# Arginine repressor minibinder: notes on the interface

The most distinctive residue at this site is a tryptophan on a helix of the target, a broad aromatic surface with acidic neighbors. The target is the arginine repressor from Euryhalocaulis, a member of a family that controls arginine metabolism genes in bacteria. The binder is a 71-residue minibinder made of three helices. All structures and outcomes here were computed; nobody has measured binding.

Target sequence: MAGEQKIGAARRRRIVGDFIRNGDAVSQEAIVNHLADRGIAVTQATVSRDLDAIGAIKVRIGGRQGYALTEDVGAAPDLTEERLQELFSEWILAAESAGHLVVIRTPPGSAHMIGDALDRVSWESVAGTVAGDDTIMVIARDGHPVKDLLARVKSLAALD

Starting design: SRRKAEVLFEYFLSLFAEYLRLREEGGDPEEIRKVERYLERLYRLFRAAFAEIDPEALEIMRRLIEIVRSQ

Predicted structure:
């Protein structure tokens, strides 16, 4: 029983991982039922340990709850642009131009998040950012009018 | 608000995905450390602003940050 349990755990965890990748693992109960359909009776406590062992996390994607493997979380680069739009619309309070700069205002303590996101998305029109506590200076690259950068920021932030 | 917490959480997951990709592919150590700092800052912001709004998301983020810190 103990030796069969170790071999069975590896096989069970592969089955759980495959079920998660199919997108149907919406709860631990769903995983228990999936295993039961395959003749494997386990408790939710066992499933919880299996999820930890294979690096699964509970997530909400597109409003749906479920499990995802941490190793698969990075397979959705196109969702990053949609995340940027959501981030900007929720956090940017105001934006205005000043010379070569677009000055962005955020709630206290959150400017670094917007600056980090701009660095990650790597717009050609942005030479760099400097973030304080509630203010970001976005530096327009030469050859890219600051008014176009401002309009792009305002559009994503749903300002106007 | 709950919407702000959800948006920040999903952004954190996206950034954690990038961290895993960089680690598995043997990415530039400086880029990996930069993403580690971003993840830590996002976690601290979430903990400070949204811990009571979405404690479930906070716990997930805490578990993922422990993975980052164990490196």
């Amino acid at each position: 029983m103990a030796g069969e349990q170790k071999i069975g755990a590896a096989r069970r965890r592969r089955i759980v991982g495959d079920f998660i990748r199919n997108g149907d693992a919406v709860s631990q109960e769903a995983i228990v039922n999936h295993l039961a359909d395959r003749g494997i009776a386990v408790t939710q406590a066992t499933v919880s340990r299996d999820l930890d062992a294979i690096g699964a996390i509970k997530v909400r994607i597109g409003g749906r709850q479920g499990y995802a493997l941490t190793e698969d979380v990075g397979a959705a680069p196109d969702l990053t642009e949609e995340r940027l739009q959501e981030l900007f619309s929720e956090w940017i309070l105001a934006a205005e131009s000043a010379g070569h700069l677009v000055v962005i205002r955020t709630p206290p303590g959150s400017a670094h998040m917007i600056g980090d996101a701009l660095d990650r998305v790597s717009w050609e029109s942005v030479a760099g950012t400097v973030a304080g506590d509630d203010t970001i200076m976005v530096i327009a690259r030469d050859g890219h009018p600051v008014k176009d950068l401002l309009a792009r920021v305002k559009s994503l932030a749903a300002l106007d | 608000s709950r919407r702000k917490a959800e948006v920040l959480f999903e952004y954190f997951l996206s950034l954690f995905a990038e961290y895993l990709r960089l680690r598995e592919e043997g990415g530039d150590p400086e880029e990996i450390r930069k993403v580690e700092r971003y993840l830590e800052r996002l976690y601290r912001l979430f903990r400070a602003a949204f811990a009571e709004i979405d404690p479930e998301a906070l716990e997930i983020m805490r578990r993922l940050i422990e993975i980052v810190r164990s490196q």

The tryptophan is Trp91. Beside it on the target lie Glu86, Leu87 and Glu90, with Met113 close by. Arg60, Arg83 and Arg120 add positive charge, while Val73 and Gly74 offer a small nonpolar patch. Helix 1 of the binder covers much of this ground, and helices 2 and 3 reach the edges. Each candidate below was built on the template, meaning the best design so far.

## Helix 1 beside Trp91 and Glu90

The first candidate combined Val7 to Trp on helix 1 with Leu42 to Phe on helix 2. Val7 had packed against the target's Glu86, Leu87, Glu90 and Trp91, and Leu42 against its Met113. The pair was predicted to bind far more weakly, so the template stayed. The model placed neither new side chain reliably, leaving no contacts to interpret. Both swaps added bulk, which may not have fitted, but the two effects cannot be separated.

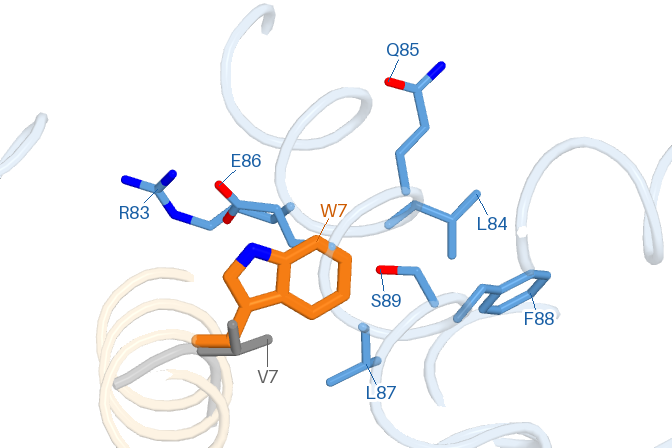
Close-up of Val7 to Trp laid onto the earlier design's pose, with the old side chain gray, the new one orange and target residues including Glu86, Leu87 and Phe88 blue. Only one of the repeated predictions is pictured each time, with dashes for its possible hydrogen bonds; the text follows the consensus of the predictions, so the two can differ.

The next candidate joined Lys4 to Phe with Arg63 to His. Lys4, on helix 1, had formed a salt bridge with the target's Glu90, hydrogen-bonded to that residue's backbone and lain against Trp91. Arg63, on helix 3, had a salt bridge with Asp52. Predicted affinity fell sharply, and the template was kept. No dependable placement emerged for either residue. A likely reason is lost charge pairing, since phenylalanine is neutral and histidine is often so.

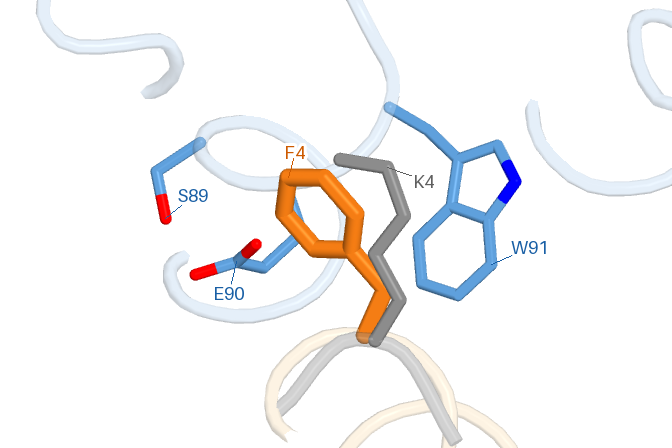
Close-up of Lys4 to Phe laid onto the earlier design's pose, with the target's Ser89, Glu90 and Trp91.

Three swaps came together in the following candidate: Leu8 to Phe, Ala17 to Glu and Tyr38 to Arg. Leu8 had packed on the target's Trp91 and Met113, Ala17 on Val73 and Gly74, and Tyr38, from helix 2, on Asp116. In silico the trio underperformed the template by a wide margin and was dropped. Its binding pose was too uncertain to show new contacts. Glutamate's charge probably suited the nonpolar patch near Val73 poorly, though the trio does not show which swap mattered most.

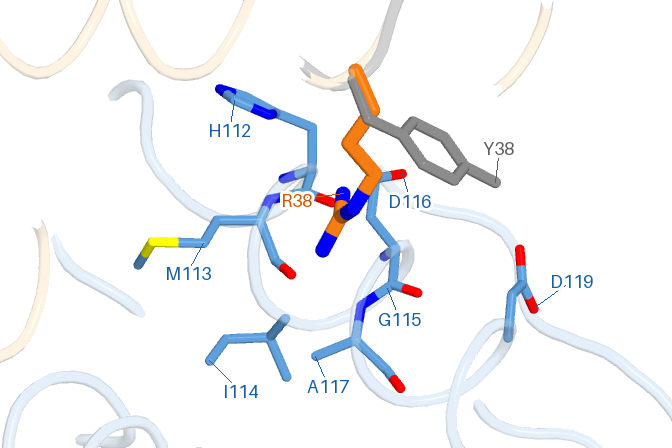
Close-up of Tyr38 to Arg laid onto the earlier design's pose, with target residues including His112, Met113 and Asp116.

Lys4 was then changed to Glu, together with Leu45 to Ile on helix 2. Lys4 still had its charged and backbone contacts with the target's Glu90 and its packing on Trp91; Leu45 touched Ser110 and Met113. The combination was predicted to be strongly deleterious, and the template did not change. Again the model gave no trustworthy interface. Glutamate at position 4 would put like charge near Glu90, a plausible cause of at least part of the loss.

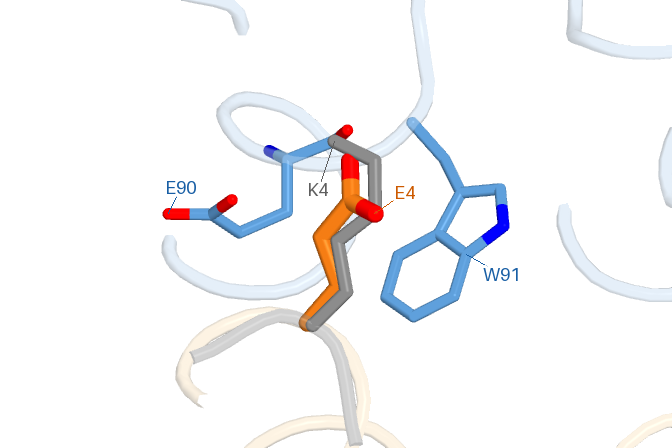
Close-up of Lys4 to Glu laid onto the earlier design's pose, with the target's Glu90 and Trp91.

## The Arg60 and Lys58 edge

Glu6 to Ser was tried alone. Glu6, on helix 1, had made only slight contact with the target's Arg60. The swap was predicted to be roughly neutral, and the template kept Glu6. Ser6 had no lasting contact with the target. Elsewhere, the binder's Ser14 gained packing on Leu79 and a hydrogen bond to Arg83, and Ile67 packed on Thr70. With so little contact at position 6 to begin with, there was probably little to lose.

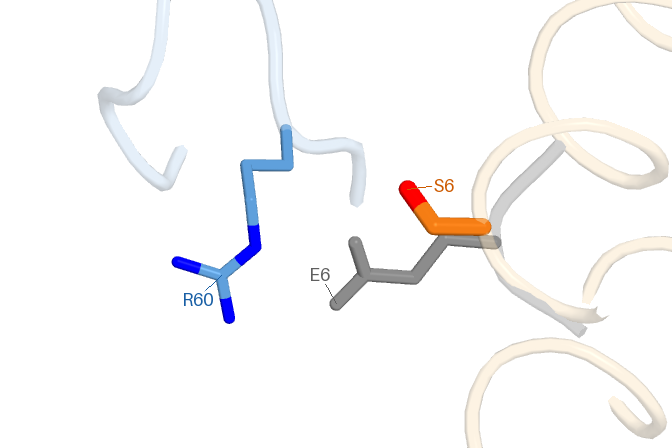
Close-up of Glu6 to Ser, with the target's Arg60.

Another candidate carried Glu18 to Gln, Arg41 to Gln and Ile60 to Ser, one swap on each helix. Glu18 had only grazed the target's Arg120. Arg41 had packed on His112 and paired with Asp116, while Ile60 had packed on Ile57 and Lys58. Predicted affinity rose, and this design became the template. Gln18 now hydrogen-bonded to Arg120, Gln41 kept His112 but lost Asp116, and Ser60 hydrogen-bonded to the backbone of Lys58. Tyr11 gained packing on Met113, and Leu45 moved from Met113 to Trp91. In exchange, Lys4 lost its salt bridge with Glu90 and Val7 its contact with Trp91. The new polar contacts may have helped, but the gain belongs to the set.

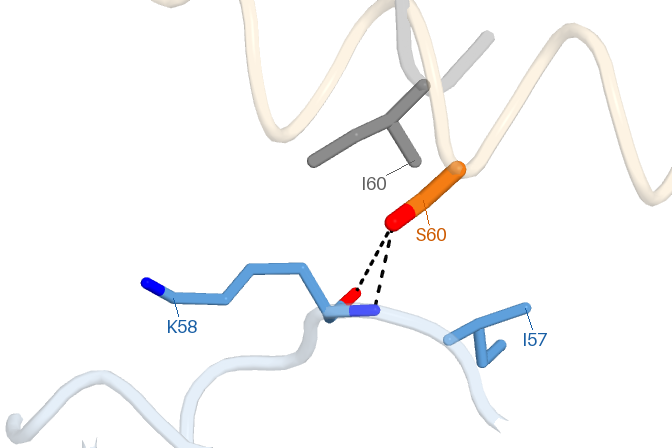
Close-up of Ile60 to Ser, with the target's Ile57 and Lys58.

Glu10 to Asp, on helix 1, followed as a single swap. Glu10 had packed on and formed a salt bridge with the target's Arg83, despite like charge near Glu86. The shorter acid was predicted to bind more tightly and was carried forward. Asp10 reached both Arg60 and Arg83 with salt bridges, still close to Glu86. The binder's Ser14 also gained a hydrogen bond from its backbone to Arg120, and Leu64 packed on Thr70. Pairing with two arginines instead of one is the likeliest benefit.

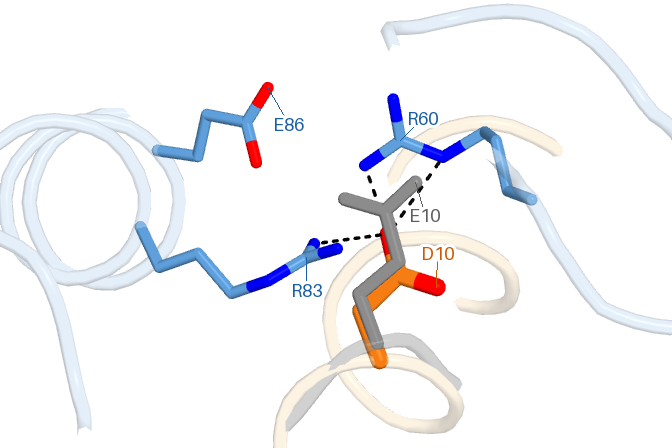
Close-up of Glu10 to Asp, with the target's Arg60, Arg83 and Glu86.

## Trp91 again, and the acidic helix

Leu8 to Phe returned, this time alone. Leu8 packed on the target's Trp91 and Met113. Predicted affinity was lower, so leucine stayed in the template. Phe8 touched the same two residues, but elsewhere the binder's Phe9 lost Lys58 and Leu45 lost Trp91. The larger ring may have disturbed its surroundings, although the contacts at position 8 itself do not explain the drop.

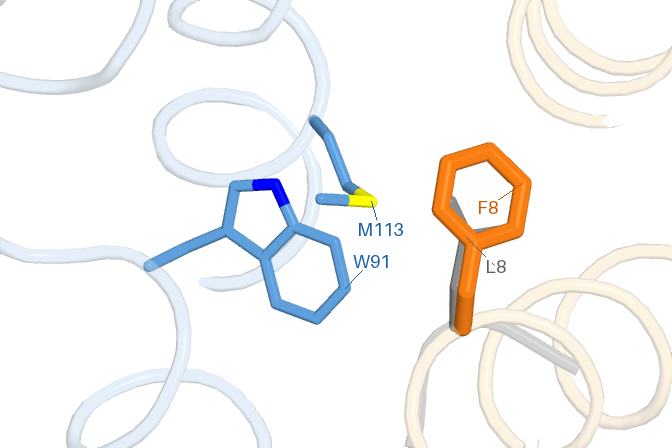
Close-up of Leu8 to Phe, with the target's Trp91 and Met113.

The next set was Val7 to Asp, Gln18 to Met and Arg63 to Met. Val7 packed on the target's Glu86, Leu87 and Glu90; Gln18 hydrogen-bonded to Arg120; Arg63 packed on and formed a salt bridge with Asp52. This candidate was predicted to bind far more weakly, and the template stood. No reliable pose was available to show what replaced those contacts. Aspartate's negative charge near two glutamates is a probable problem, but the other swaps may have contributed.

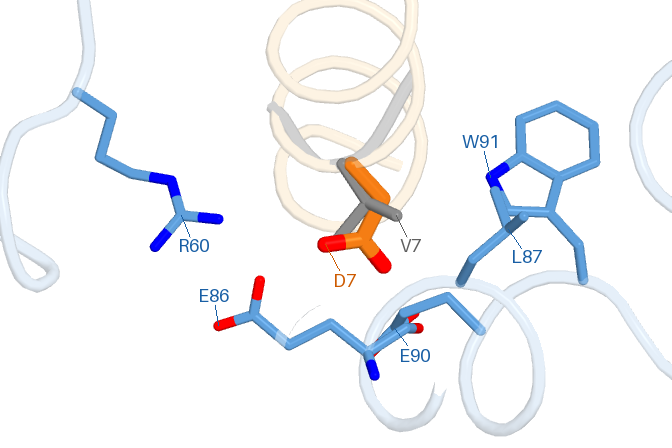
Close-up of Val7 to Asp laid onto the earlier design's pose, with target residues including Glu86, Leu87 and Glu90.

## Tyr11 and the Arg120 side

Tyr11 to Phe was paired with Gln18 to Tyr, both on helix 1. Tyr11 packed on the target's Leu79, Leu87, Met113 and Ala117, and hydrogen-bonded to Asp116, Arg120 and the backbone of Ala117. Gln18 held Arg120 through a hydrogen bond. In silico, the pair fell far short of the template, which was retained. Phe11 kept the packing and added Asp116, but had none of the hydrogen bonds; Tyr18 only packed on Arg120. Tyr38 gained His112, while Ser14 and Leu15 lost Arg120 and Leu20 lost Gly74. Losing the tyrosine's hydroxyl probably hurt, though Gln18 changed too.

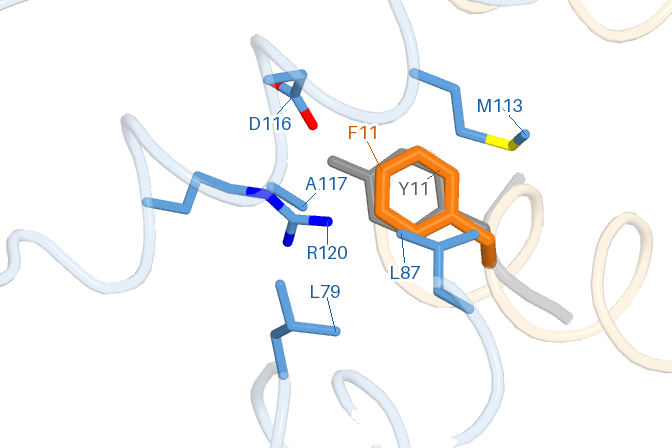
Close-up of Tyr11 to Phe, with target residues including Leu87, Met113, Asp116 and Arg120.

## The Glu86 and Glu90 pair

Arg3 to Tyr was a single swap at the start of helix 1. Arg3 formed salt bridges with the target's Glu86 and Glu90 and packed on Glu90, although it also sat near the like-charged Arg60. The swap was predicted to be deleterious, and arginine remained. Tyr3 still packed on Glu90, but a neutral side chain could not replace the salt bridges, which probably accounts for the loss.

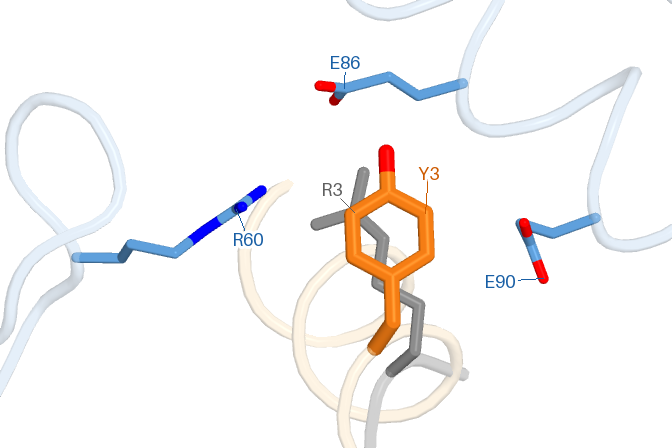
Close-up of Arg3 to Tyr, with the target's Arg60, Glu86 and Glu90.

Lys4 to Glu was tested again, now with Leu20 to Gln. Lys4 hydrogen-bonded to the backbone of the target's Glu90 and packed on Trp91; Leu20 packed on Gly74. Predicted affinity was far lower, and the template was unchanged. Glu4 had only faint contact with Glu90 and Trp91, and Gln20 was just as marginal at Gly74, even though Ala17 now packed there. Repulsion between Glu4 and Glu90 is a reasonable inference, with an unknown share owed to position 20.

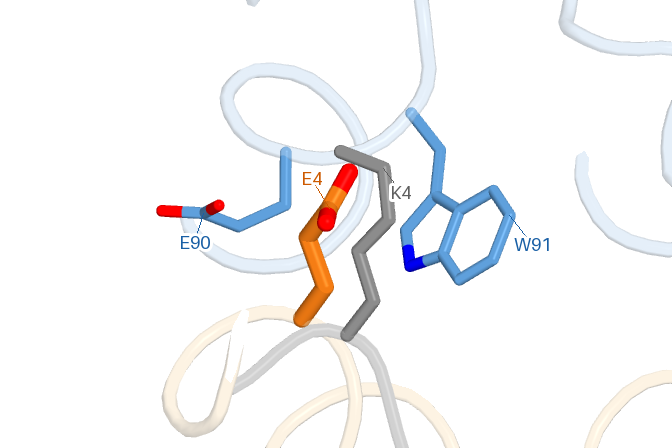
Close-up of Lys4 to Glu, with the target's Glu90 and Trp91.

## Leu79 and Arg83

Asp10 to Trp and Ser14 to Leu were made together, on helix 1. Asp10 had salt bridges with the target's Arg60 and Arg83, near Glu86, and Ser14 hydrogen-bonded to Arg120. The pair outperformed the template in silico and replaced it. Trp10 packed on Leu79, Arg83 and Leu87 and hydrogen-bonded to Glu86, while Leu14 packed on Leu79 and Arg120. Tyr38 and Gln41 both gained contact with His112; Tyr11 lost its hydrogen bond to Arg120. Larger nonpolar surfaces beside the target's leucines probably made up for the lost salt bridges, but the two swaps were not tested apart.

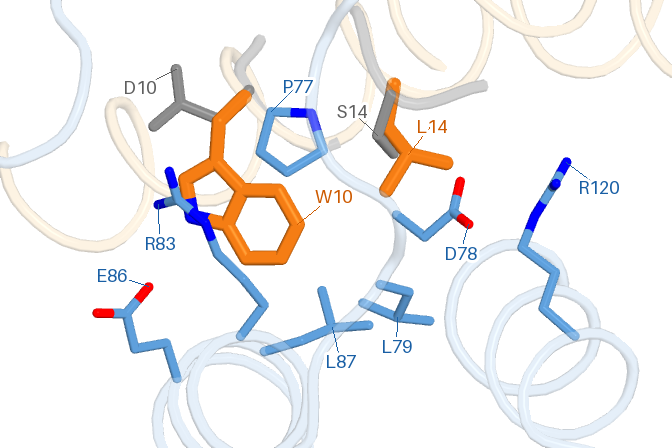
Close-up of Asp10 to Trp and Ser14 to Leu, with target residues including Leu79, Arg83, Glu86 and Arg120.

## The nonpolar face of helix 1

Val7 to His, Leu8 to Phe and Leu20 to Asn formed one candidate. Val7 packed on the target's Glu86 and Leu87, Leu8 on Trp91, and Leu20 lay lightly against Thr70. The trio was predicted to bind much more weakly and was not adopted. The model was not sure enough of the complex to define new contacts. Histidine and asparagine are more polar than the residues they replaced, which may have weakened the packing, while Phe8 had already looked unfavorable alone.

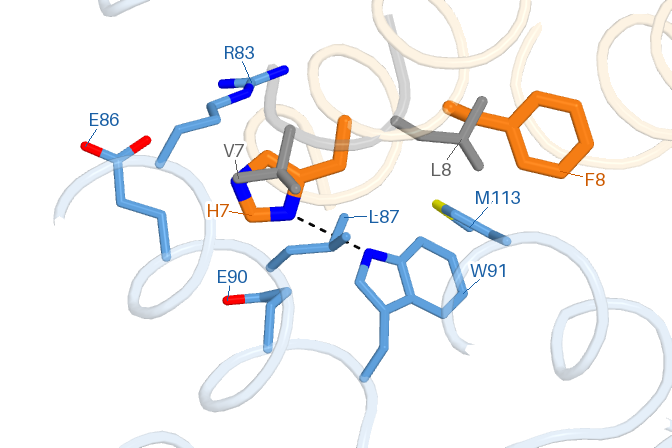
Close-up of Val7 to His and Leu8 to Phe, with target residues including Glu86, Leu87, Trp91 and Met113.

Tyr11 to Ile came with Ala17 to Gly. Tyr11 packed on the target's Leu79, Leu87, Met113 and Ala117 and hydrogen-bonded to Asp116 and the backbone of Ala117; Ala17 packed on Val73 and Gly74. Predicted affinity dropped steeply, leaving the template as it was. Neither replacement had a dependable position. Isoleucine cannot make tyrosine's side-chain hydrogen bonds, a likely contributor to the fall.

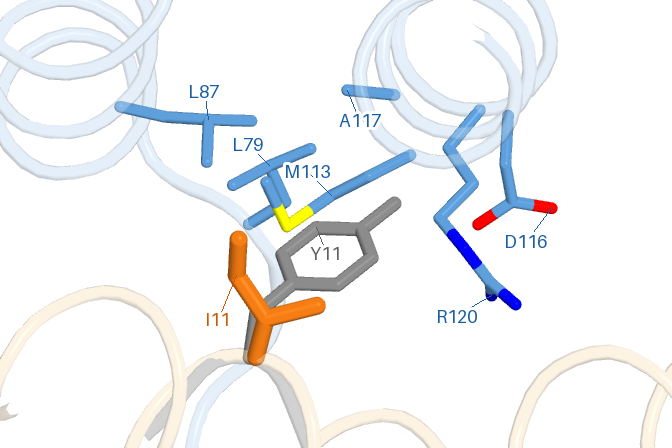
Close-up of Tyr11 to Ile laid onto the earlier design's pose, with target residues including Leu87, Met113, Asp116 and Ala117.

Ala17 to Gly also appeared with Phe9 to Tyr. Phe9 had no lasting contact with the target, and Ala17 packed on Val73 and Gly74. Together they were predicted to be about neutral, and the template was kept. Tyr9 brushed Lys58, Val59 and Arg60, Gly17 made only light contact with its former partners, and Asp54 gained a salt bridge with Arg60. Small gains may have balanced small losses.

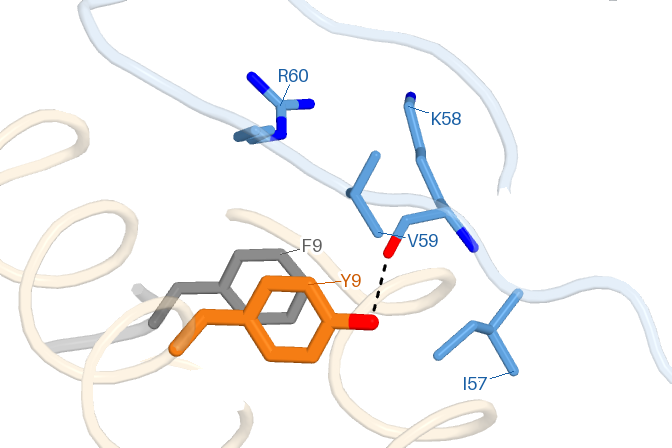
Close-up of Phe9 to Tyr, with the target's Ile57, Lys58, Val59 and Arg60.

## The resulting design

The overall best was the design with Trp10 and Leu14, which also carried Gln18, Gln41 and Ser60. It was predicted to bind far more tightly than the starting design.

Final design: SRRKAEVLFWYFLLLFAQYLRLREEGGDPEEIRKVERYLEQLYRLFRAAFAEIDPEALESMRRLIEIVRSQ

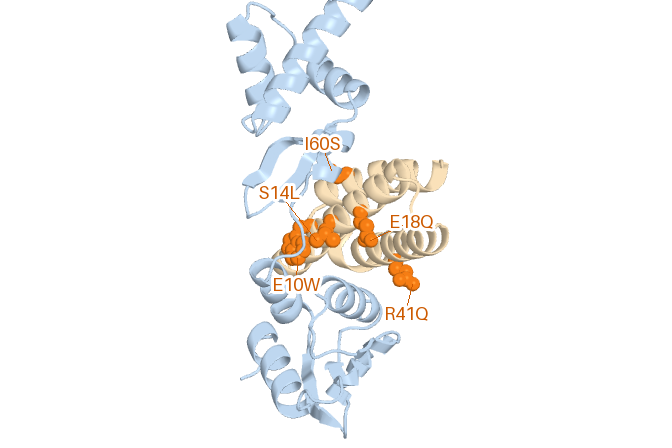
The whole final complex, with the target pale blue, the binder pale orange and the side chains that differ from the start shown as orange spheres.

## What this target wants from a binder

The predictions favor a helix 1 that meets the acidic Glu86 and Glu90 with positive charge. Arginine at position 3 has the clearest support, because tyrosine alone was worse. Lysine at position 4 is also favored: phenylalanine and glutamate there appeared only in failing combinations, so their share is uncertain.

Near Trp91 and Leu87, compact nonpolar residues look best. Leu8 outdid phenylalanine in a direct comparison. Val7 was never tested alone, but tryptophan, aspartate and histidine there all came in much weaker candidates.

Position 10 accepted more than one solution. Aspartate improved on glutamate by itself, and tryptophan then did better together with Leu14. Tyr11 appears valuable for combining packing with hydrogen bonds, though phenylalanine and isoleucine were both tried with partners. Position 17 seems to want a small residue; glycine was tolerated in one pair, while glutamate was part of a failed trio.

At the edges, Gln18, Gln41 and Ser60 are favored as a set, and Arg63 opposite Asp52 is worth keeping, with the same caution about combined swaps. Positions 6 and 9 look more forgiving. The main things to avoid are negative charge beside Glu90, extra bulk against Trp91 and the loss of Tyr11's polar contacts.